# Mutations in a minibinder against Streptococcus holo-[acyl-carrier-protein] synthase

Target synthase: MIIGHGIDIESISSITEIYLKKPRFAEKVLTAAEMERFHSLNQRKQMEYLAGRWSAKEAFSKAMGTGIGKLSFLDIEFLNDSKGAPFCSKSPFPGKVWVSISHTGDLAQASIILEENHEEEPT

Starting minibinder, 85 residues: GPREAYATVLAEFEDPKDDKIIRMEDIEVDENGEVTEEKKDEVIREGKRLAIEKGAKEVTVYINKGGKMKEIKEIEITEEDYLNQ

Here is the predicted structure of the unmutated complex.
Amino acid sequence: MIIGHGIDIESISSITEIYLKKPRFAEKVLTAAEMERFHSLNQRKQMEYLAGRWSAKEAFSKAMGTGIGKLSFLDIEFLNDSKGAPFCSKSPFPGKVWVSISHTGDLAQASIILEENHEEEPT
Amino acid sequence: GPREAYATVLAEFEDPKDDKIIRMEDIEVDENGEVTEEKKDEVIREGKRLAIEKGAKEVTVYINKGGKMKEIKEIEITEEDYLNQ
């Protein structure tokens, strides 16, 4: 059963401006594994990656509906599978987290669906 | 509506591993869809208060609207700020 949905759209140039002024911004957003990937990218792809992960973690927050200060972006992790698709590897949500991240031009967008585990599901 | 704007507060600590992102929801906009200067001042004051409460050394406050994240204030929290809270 779907119990939450969130979407977020962010300007890549807006996130870039923040990062160039305060590189520590990335450390507040990206987990260790995400930061490792971030550092492996060229600068343009770094900004797309950071804006995409920011957007996904914002969308996650919206889907959870949590109050101020209850959610750390470092408790949420989105890695890429062998086909390059993002997936949630770590989160405070005990069920299934579905993620989609896209970017075009100056925009990054993410969608999150929170699905409750169904333990009676037949195989 | 009220969900068109929110604020992001970046609280910086002595140890970067303690840094926090604090979200302030439901920032009101005027009839033109803009956050008023009065509301910005309220957000800045509350962001500073929250940062002091958590023991931060510096805080930066942003307004998030229309997919853009714009800095509205950067504050170094002083020893006086802690004494006067």

The target site combines a hydrophobic patch (Ile18, Phe25, Trp54), basic residues (Lys21, Lys22, Arg24, Lys28) and acidic residues (Asp8, Glu10, Glu58). The binder meets it with four strands and their loops. All structures and binding changes described here are computed, not measured. Each mutant alters the working design, meaning the best binder so far.

## 1. Positions 21, 62 and 74

The mutations are isoleucine 21 to methionine, tyrosine 62 to glutamate and glutamate 74 to aspartate. The original residues respectively contact target Lys28, rest on target Ile18, and form salt bridges with target Lys21 and Lys22.

The mutant is predicted to grip the target far more loosely than the working design. No reliable binding arrangement emerges. A charge beside hydrophobic Ile18 and a shortened acid could both be costly, but their effects cannot be separated.

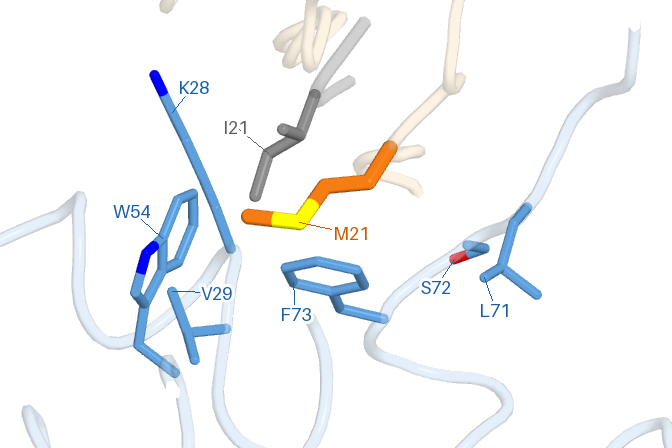
Isoleucine 21 to methionine near target Lys28, Trp54 and Leu71, with the old side chain gray, the new one orange and target residues blue. The close-ups each come from a single predicted structure, whose polar contacts are dashed; a bond that most other predictions lack is treated as absent in the text.

## 2. Position 13

The mutation is phenylalanine 13 to valine, in a loop position with no persistent target contact.

The model counts this as a loss for binding. Valine also stays clear of the target, so contacts do not explain the result.

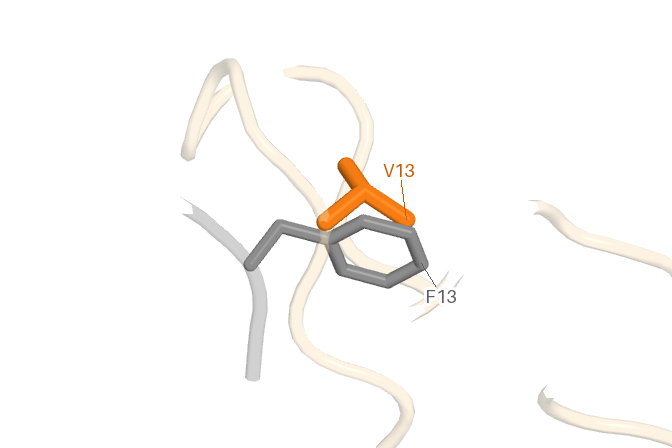
Phenylalanine 13 to valine, with no target residue close enough to draw.

## 3. Position 24

The mutation is methionine 24 to leucine. This loop methionine has no stable hold on the target.

Predicted affinity is about level with the working design, which is retained. Leucine makes no stable contact either. New contacts elsewhere, including a hydrogen bond from binder Tyr6 to target Trp54, bring no evident benefit.

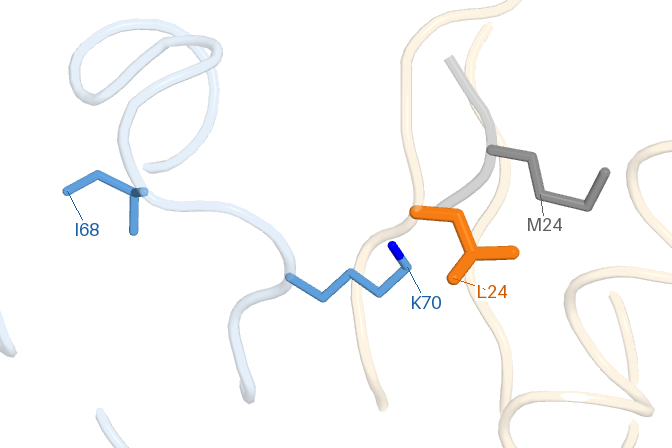
Methionine 24 to leucine near target Ile68 and Lys70.

## 4. Position 20

The mutation is lysine 20 to methionine, on the second strand, where lysine only grazes target Lys28.

The mutant is expected to match the working design and is not adopted. Methionine makes no lasting contact, which suggests that the lysine contributes little.

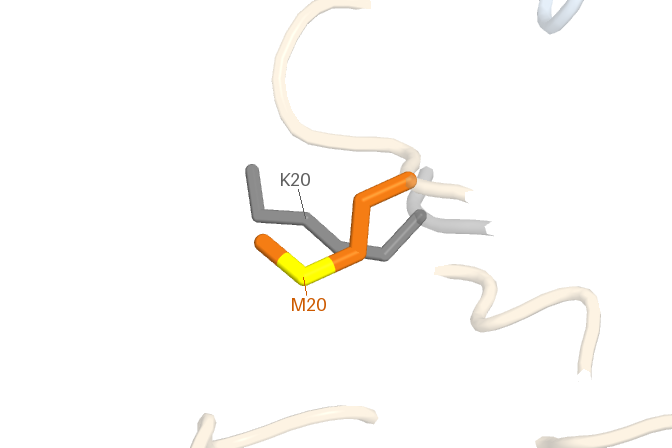
Lysine 20 to methionine, with no target residue within drawing range.

## 5. Position 62

The mutation is tyrosine 62 to valine, replacing a third-strand ring that lies against target Ile18.

The computed verdict is impaired binding. Valine contacts target Trp54 instead, and binder Ile72 picks up Ile18. The hydrogen bond from binder Tyr6 to target Glu10 and the salt bridge from binder Glu71 to target Lys21 disappear. Tyrosine's long, flat side chain probably fills this space better.

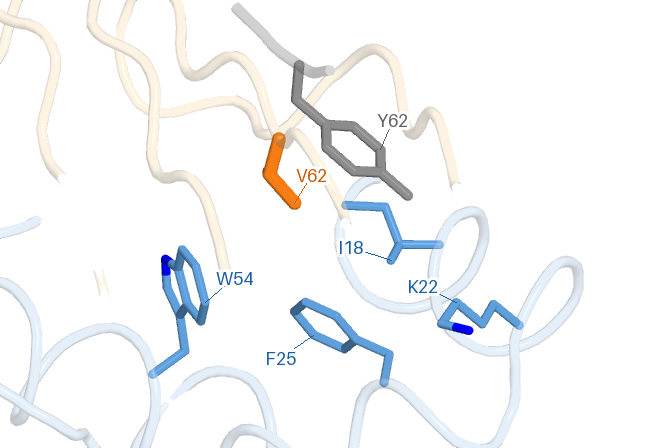
Tyrosine 62 to valine among target Ile18, Phe25 and Trp54.

## 6. Positions 10, 16 and 25

The mutations are leucine 10 to asparagine, proline 16 to tryptophan and glutamate 25 to leucine. Leu10 touches target Phe25, Pro16 touches target Arg24, and Glu25 has no regular partner.

Modelled grip is looser than in the working design. Trp16 reaches target Arg24, Glu27 and Lys28, and Leu25 skims target Ile68, but Asn10 loses Phe25. Removing hydrophobic cover from that ring is a plausible cause, though it is not tested alone.

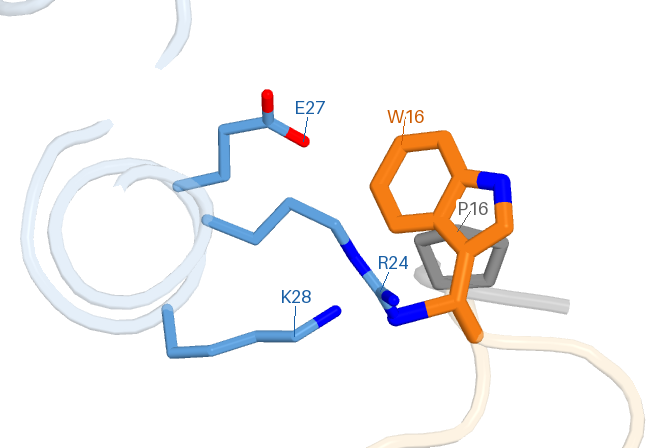
Proline 16 to tryptophan beside target Arg24, Glu27 and Lys28.

## 7. Positions 24, 67 and 68

The mutations are methionine 24 to arginine, glycine 67 to proline and lysine 68 to proline. Met24 lacks a steady partner, Gly67 hydrogen-bonds backbone to backbone with target Ser11, and Lys68 brushes target Ser11 and Ser14.

This is a large predicted loss, and the binder cannot be placed with confidence. Proline restricts the backbone and lacks an amide hydrogen, so consecutive prolines may distort the turn beside Ser11. The arginine may also contribute.

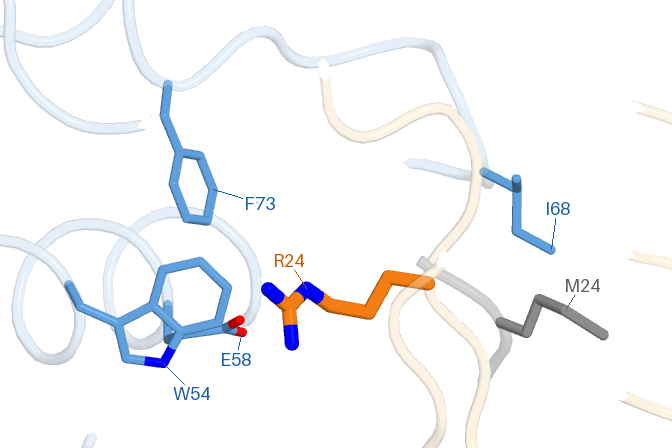
Methionine 24 to arginine, overlaid on the earlier design's pose, near target Trp54, Glu58, Ile68 and Phe73.

## 8. Positions 10, 11 and 20

The mutations are leucine 10 to tryptophan, alanine 11 to glycine and lysine 20 to glutamate. Leu10 rests on target Phe25, Ala11 has no consistent contact, and Lys20 grazes target Lys28.

Predicted affinity rises, and this mutant becomes the working design. Trp10 spreads across target Lys22, Arg24, Phe25 and Lys28, while Gly11 and Glu20 add little direct contact. The binder shifts, bringing its Tyr6 onto target Trp54 and Ile68 and parting its Arg23 from target Glu58. A broad indole should suit an aromatic ring flanked by long basic side chains, although the gain belongs to the three mutations together.

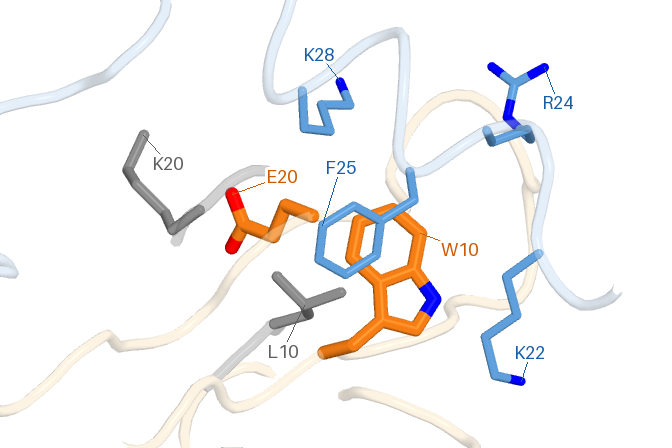
Leucine 10 to tryptophan and lysine 20 to glutamate, with target Lys22, Arg24, Phe25 and Lys28.

## 9. Position 74

The mutation is glutamate 74 to phenylalanine. This fourth-strand acid pairs with target Lys21 and Lys22.

The working design is expected to remain much the better binder. Phenylalanine only brushes Lys22, and binder Tyr6 leaves target Trp54 and Ile68. The loss probably reflects the removal of a negative charge from between the lysines.

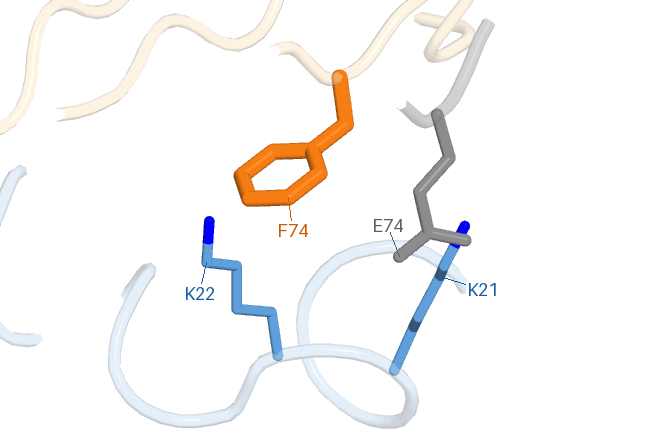
Glutamate 74 to phenylalanine beside target Lys21 and Lys22.

## 10. Positions 6, 10 and 64

The mutations are tyrosine 6 to serine, tryptophan 10 to leucine and asparagine 64 to arginine. Tyr6 engages target Trp54, Glu58 and Ile68, Trp10 covers the area around target Phe25, and Asn64 hydrogen-bonds to target Glu10.

The modelled verdict is severe impairment. The binder moves, and its Ser6 and Leu10 keep almost no contact. Arg64 forms salt bridges with target Asp8, Glu10 and Glu58, but lies near target Lys62. Losing both aromatic side chains likely outweighs any benefit from the new charge.

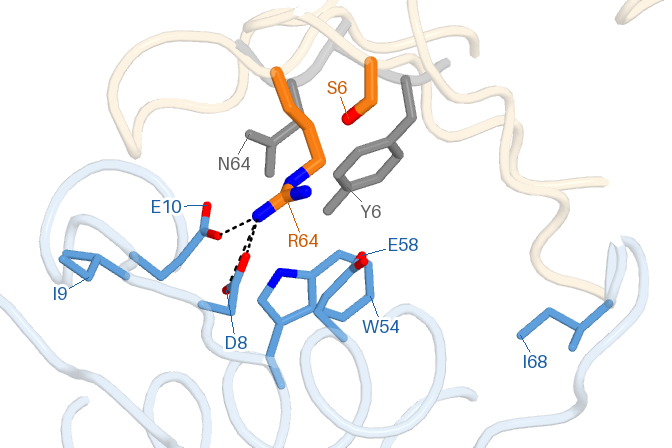
Asparagine 64 to arginine and tyrosine 6 to serine, with target Asp8, Glu10, Trp54 and Glu58.

## 11. Position 16

The mutation is proline 16 to lysine. Proline lies against target Arg24 and hydrogen-bonds to it through the backbone.

The mutant is predicted to grip about as tightly as the working design and is set aside. The hydrogen bond survives, plausibly because it needs no particular side chain, although binder Asp19 loses its backbone bond to target Lys28.

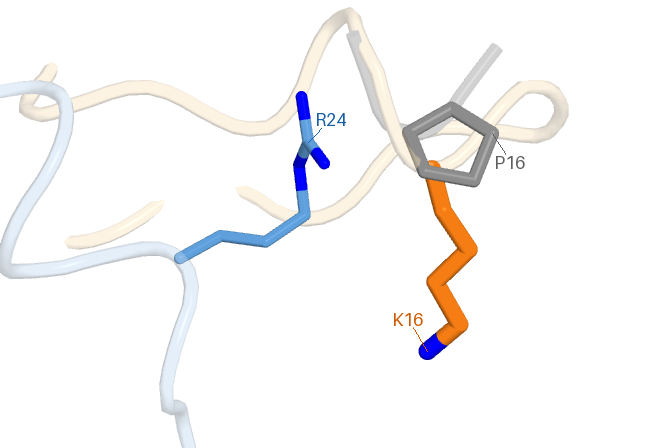
Proline 16 to lysine beside target Arg24.

## 12. Position 64

The mutation is asparagine 64 to lysine, at the third-strand position hydrogen-bonded to target Glu10.

The model registers a gain for binding, and Lys64 joins the working design. It forms salt bridges with target Asp8, Glu10 and Glu58 and hydrogen-bonds to the backbone of target Ile9. A flexible, positive side chain appears to complement this acidic cluster well enough to offset reduced contact with target Trp54.

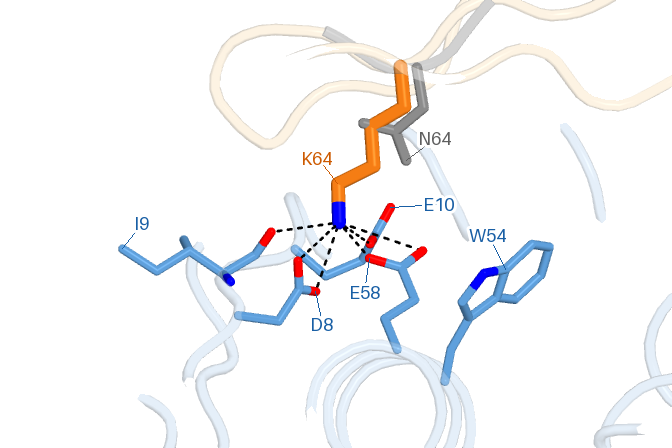
Asparagine 64 to lysine among target Asp8, Ile9, Glu10 and Glu58.

## 13. Position 13

The mutation is phenylalanine 13 to glutamate. The phenylalanine still makes no sustained target contact.

Computed affinity increases, and Glu13 is carried forward. It only skims target Arg24, but the binder repositions: its Gly11 backbone bonds to Arg24, while its Glu12 loses a salt bridge to target Lys22. An acid may suit these basic surroundings in a way valine cannot, though direct contacts explain little.

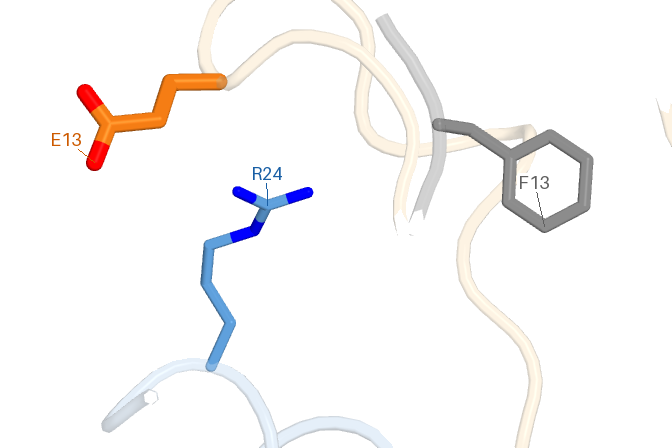
Phenylalanine 13 to glutamate near target Arg24, with the old binder overlaid on the new pose.

## 14. Positions 25, 58 and 64

The mutations are glutamate 25 to glutamine, glutamate 58 to aspartate and lysine 64 to histidine. Binder Glu25 touches target Ile68, binder Glu58 pairs with target Lys22, and Lys64 bridges target Asp8 and Glu10.

The working design is predicted to outperform this mutant by a wide margin. The binder shifts, Gln25 hardly reaches Ile68, Asp58 loses Lys22, and His64 lies against target Trp54 instead of the acids. Shorter side chains, and histidine's largely neutral state, probably account for the missing salt bridges.

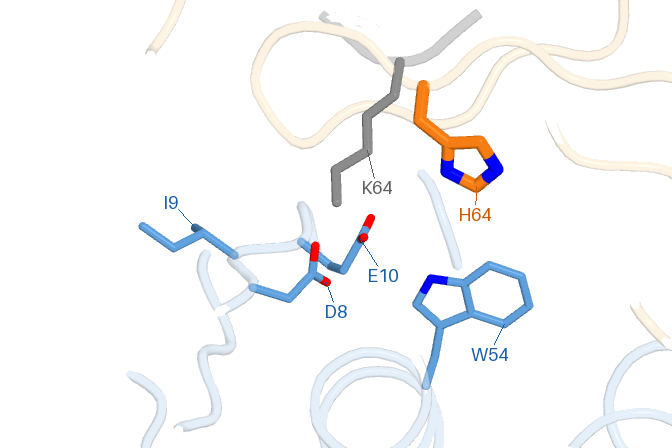
Lysine 64 to histidine, with target Asp8, Ile9, Glu10 and Trp54.

## 15. Position 23

The mutation is arginine 23 to tyrosine. In the working design, this second-strand arginine once again pairs with target Glu58.

The prediction is strongly impaired binding. Tyrosine settles against target Ile68 and the salt bridge is gone. A neutral ring seems a poor substitute for arginine's charge and reach.

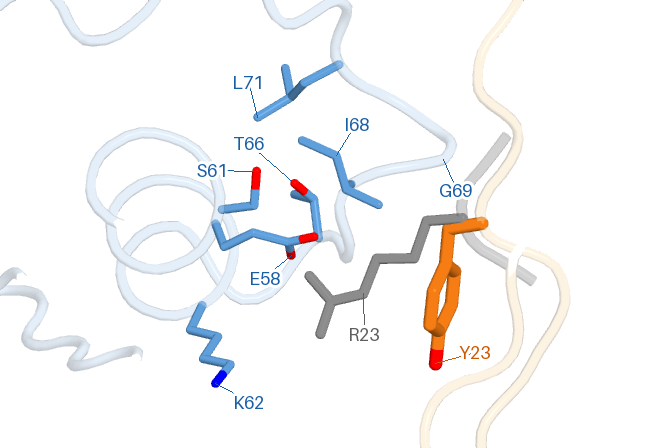
Arginine 23 to tyrosine near target Glu58, Lys62 and Ile68.

## 16. Positions 19, 20 and 25

The mutations are aspartate 19 to glutamate, glutamate 20 to alanine and glutamate 25 to isoleucine. Asp19 pairs with target Arg24 and holds target Lys28, partly through a backbone hydrogen bond. Glu20 touches target Lys70, and Glu25 touches target Ile68.

The expected grip is far looser. Glu19 forms salt bridges with Arg24 and Lys28 but loses the backbone bond. Ala20 disengages, Ile25 scarcely meets Ile68, and binder Gly11 releases Arg24. Reduced negative charge and altered loop geometry may both matter.

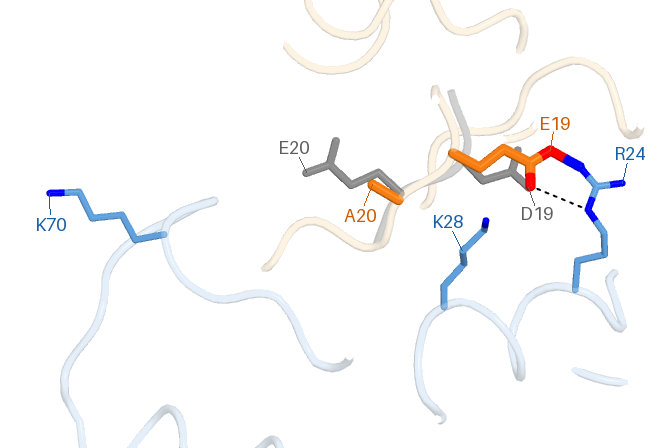
Aspartate 19 to glutamate and glutamate 20 to alanine, with target Arg24, Lys28 and Lys70.

## 17. Positions 23, 62 and 64

The mutations are arginine 23 to lysine, tyrosine 62 to histidine and lysine 64 to arginine. The original residues respectively engage target Glu58, target Ile18, and target Asp8 and Glu10.

The model indicates a large loss for binding. His62 and Arg64 preserve the main contacts, whereas Lys23 only just reaches Glu58. The broken salt bridge is a likely contributor, consistent with mutant 15, and suggests that charge alone is insufficient at position 23.

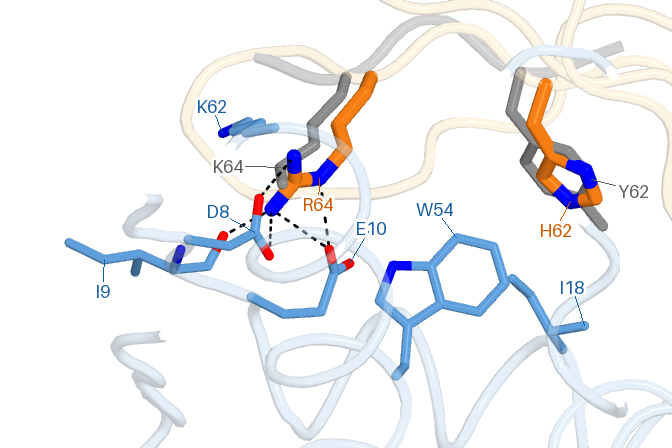
Lysine 64 to arginine and tyrosine 62 to histidine, with target Asp8, Glu10, Ile18 and Trp54.

## 18. Positions 8, 16 and 54

The mutations are threonine 8 to phenylalanine, proline 16 to lysine and lysine 54 to asparagine. Thr8 and the helical Lys54 have no stable target partners, and Pro16 grazes target Arg24 and Lys28.

Predicted affinity improves, and all three mutations are kept. Phe8 nestles against target Ile18, Phe25 and Trp54, Lys16 pairs with target Glu27, and Asn54 brushes target Lys70. Binder Glu20 also gains a salt bridge to target Lys28. Filling the hydrophobic patch is an attractive explanation, since Lys16 alone is neutral in mutant 11, but it now has a new partner and may share the credit.

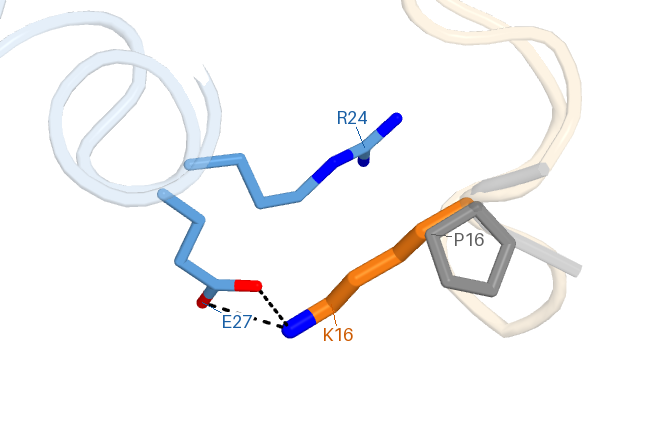
Proline 16 to lysine beside target Arg24 and Glu27.

## Final design and what the predictions favor

Mutant 18 is the best overall, with a confidently modelled interface and far better predicted binding than the start. It carries Phe8, Trp10, Gly11, Glu13, Lys16, Glu20, Asn54 and Lys64.

Final sequence: GPREAYAFVWGEEEDKKDDEIIRMEDIEVDENGEVTEEKKDEVIREGKRLAIENGAKEVTVYIKKGGKMKEIKEIEITEEDYLNQ

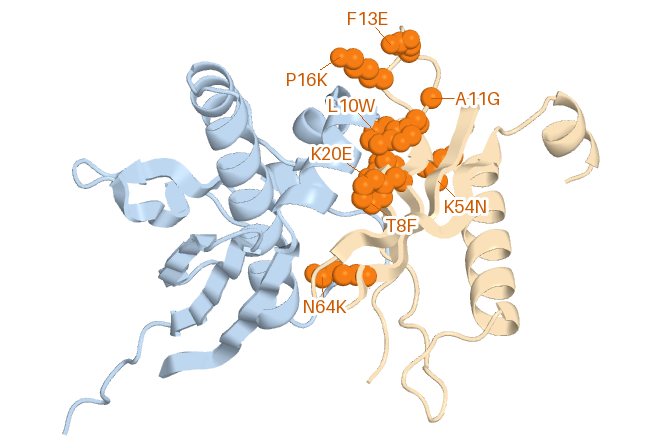
The final complex, with the target pale blue, the binder pale orange and side chains that differ from the start as orange spheres.

The predictions favor aromatic side chains at binder positions 6, 8, 10 and 62, which together with Ile21 cover target Ile18, Phe25 and Trp54. Support at positions 6, 8, 10 and 21 comes only from contacts and combined mutations.

Around this core, they favor complementary charges with enough reach. Binder Lys64 suits target Asp8 and Glu10, and arginine is preferred at position 23 near target Glu58. Acids at binder positions 19, 20, 58 and 74 meet the target's basic edge, and glutamate is also preferred at 13.

The predictions argue against shrinking the aromatic residues, replacing Arg23 or Glu74 with neutral rings and, less certainly, shortening the acids or placing prolines at binder positions 67 and 68.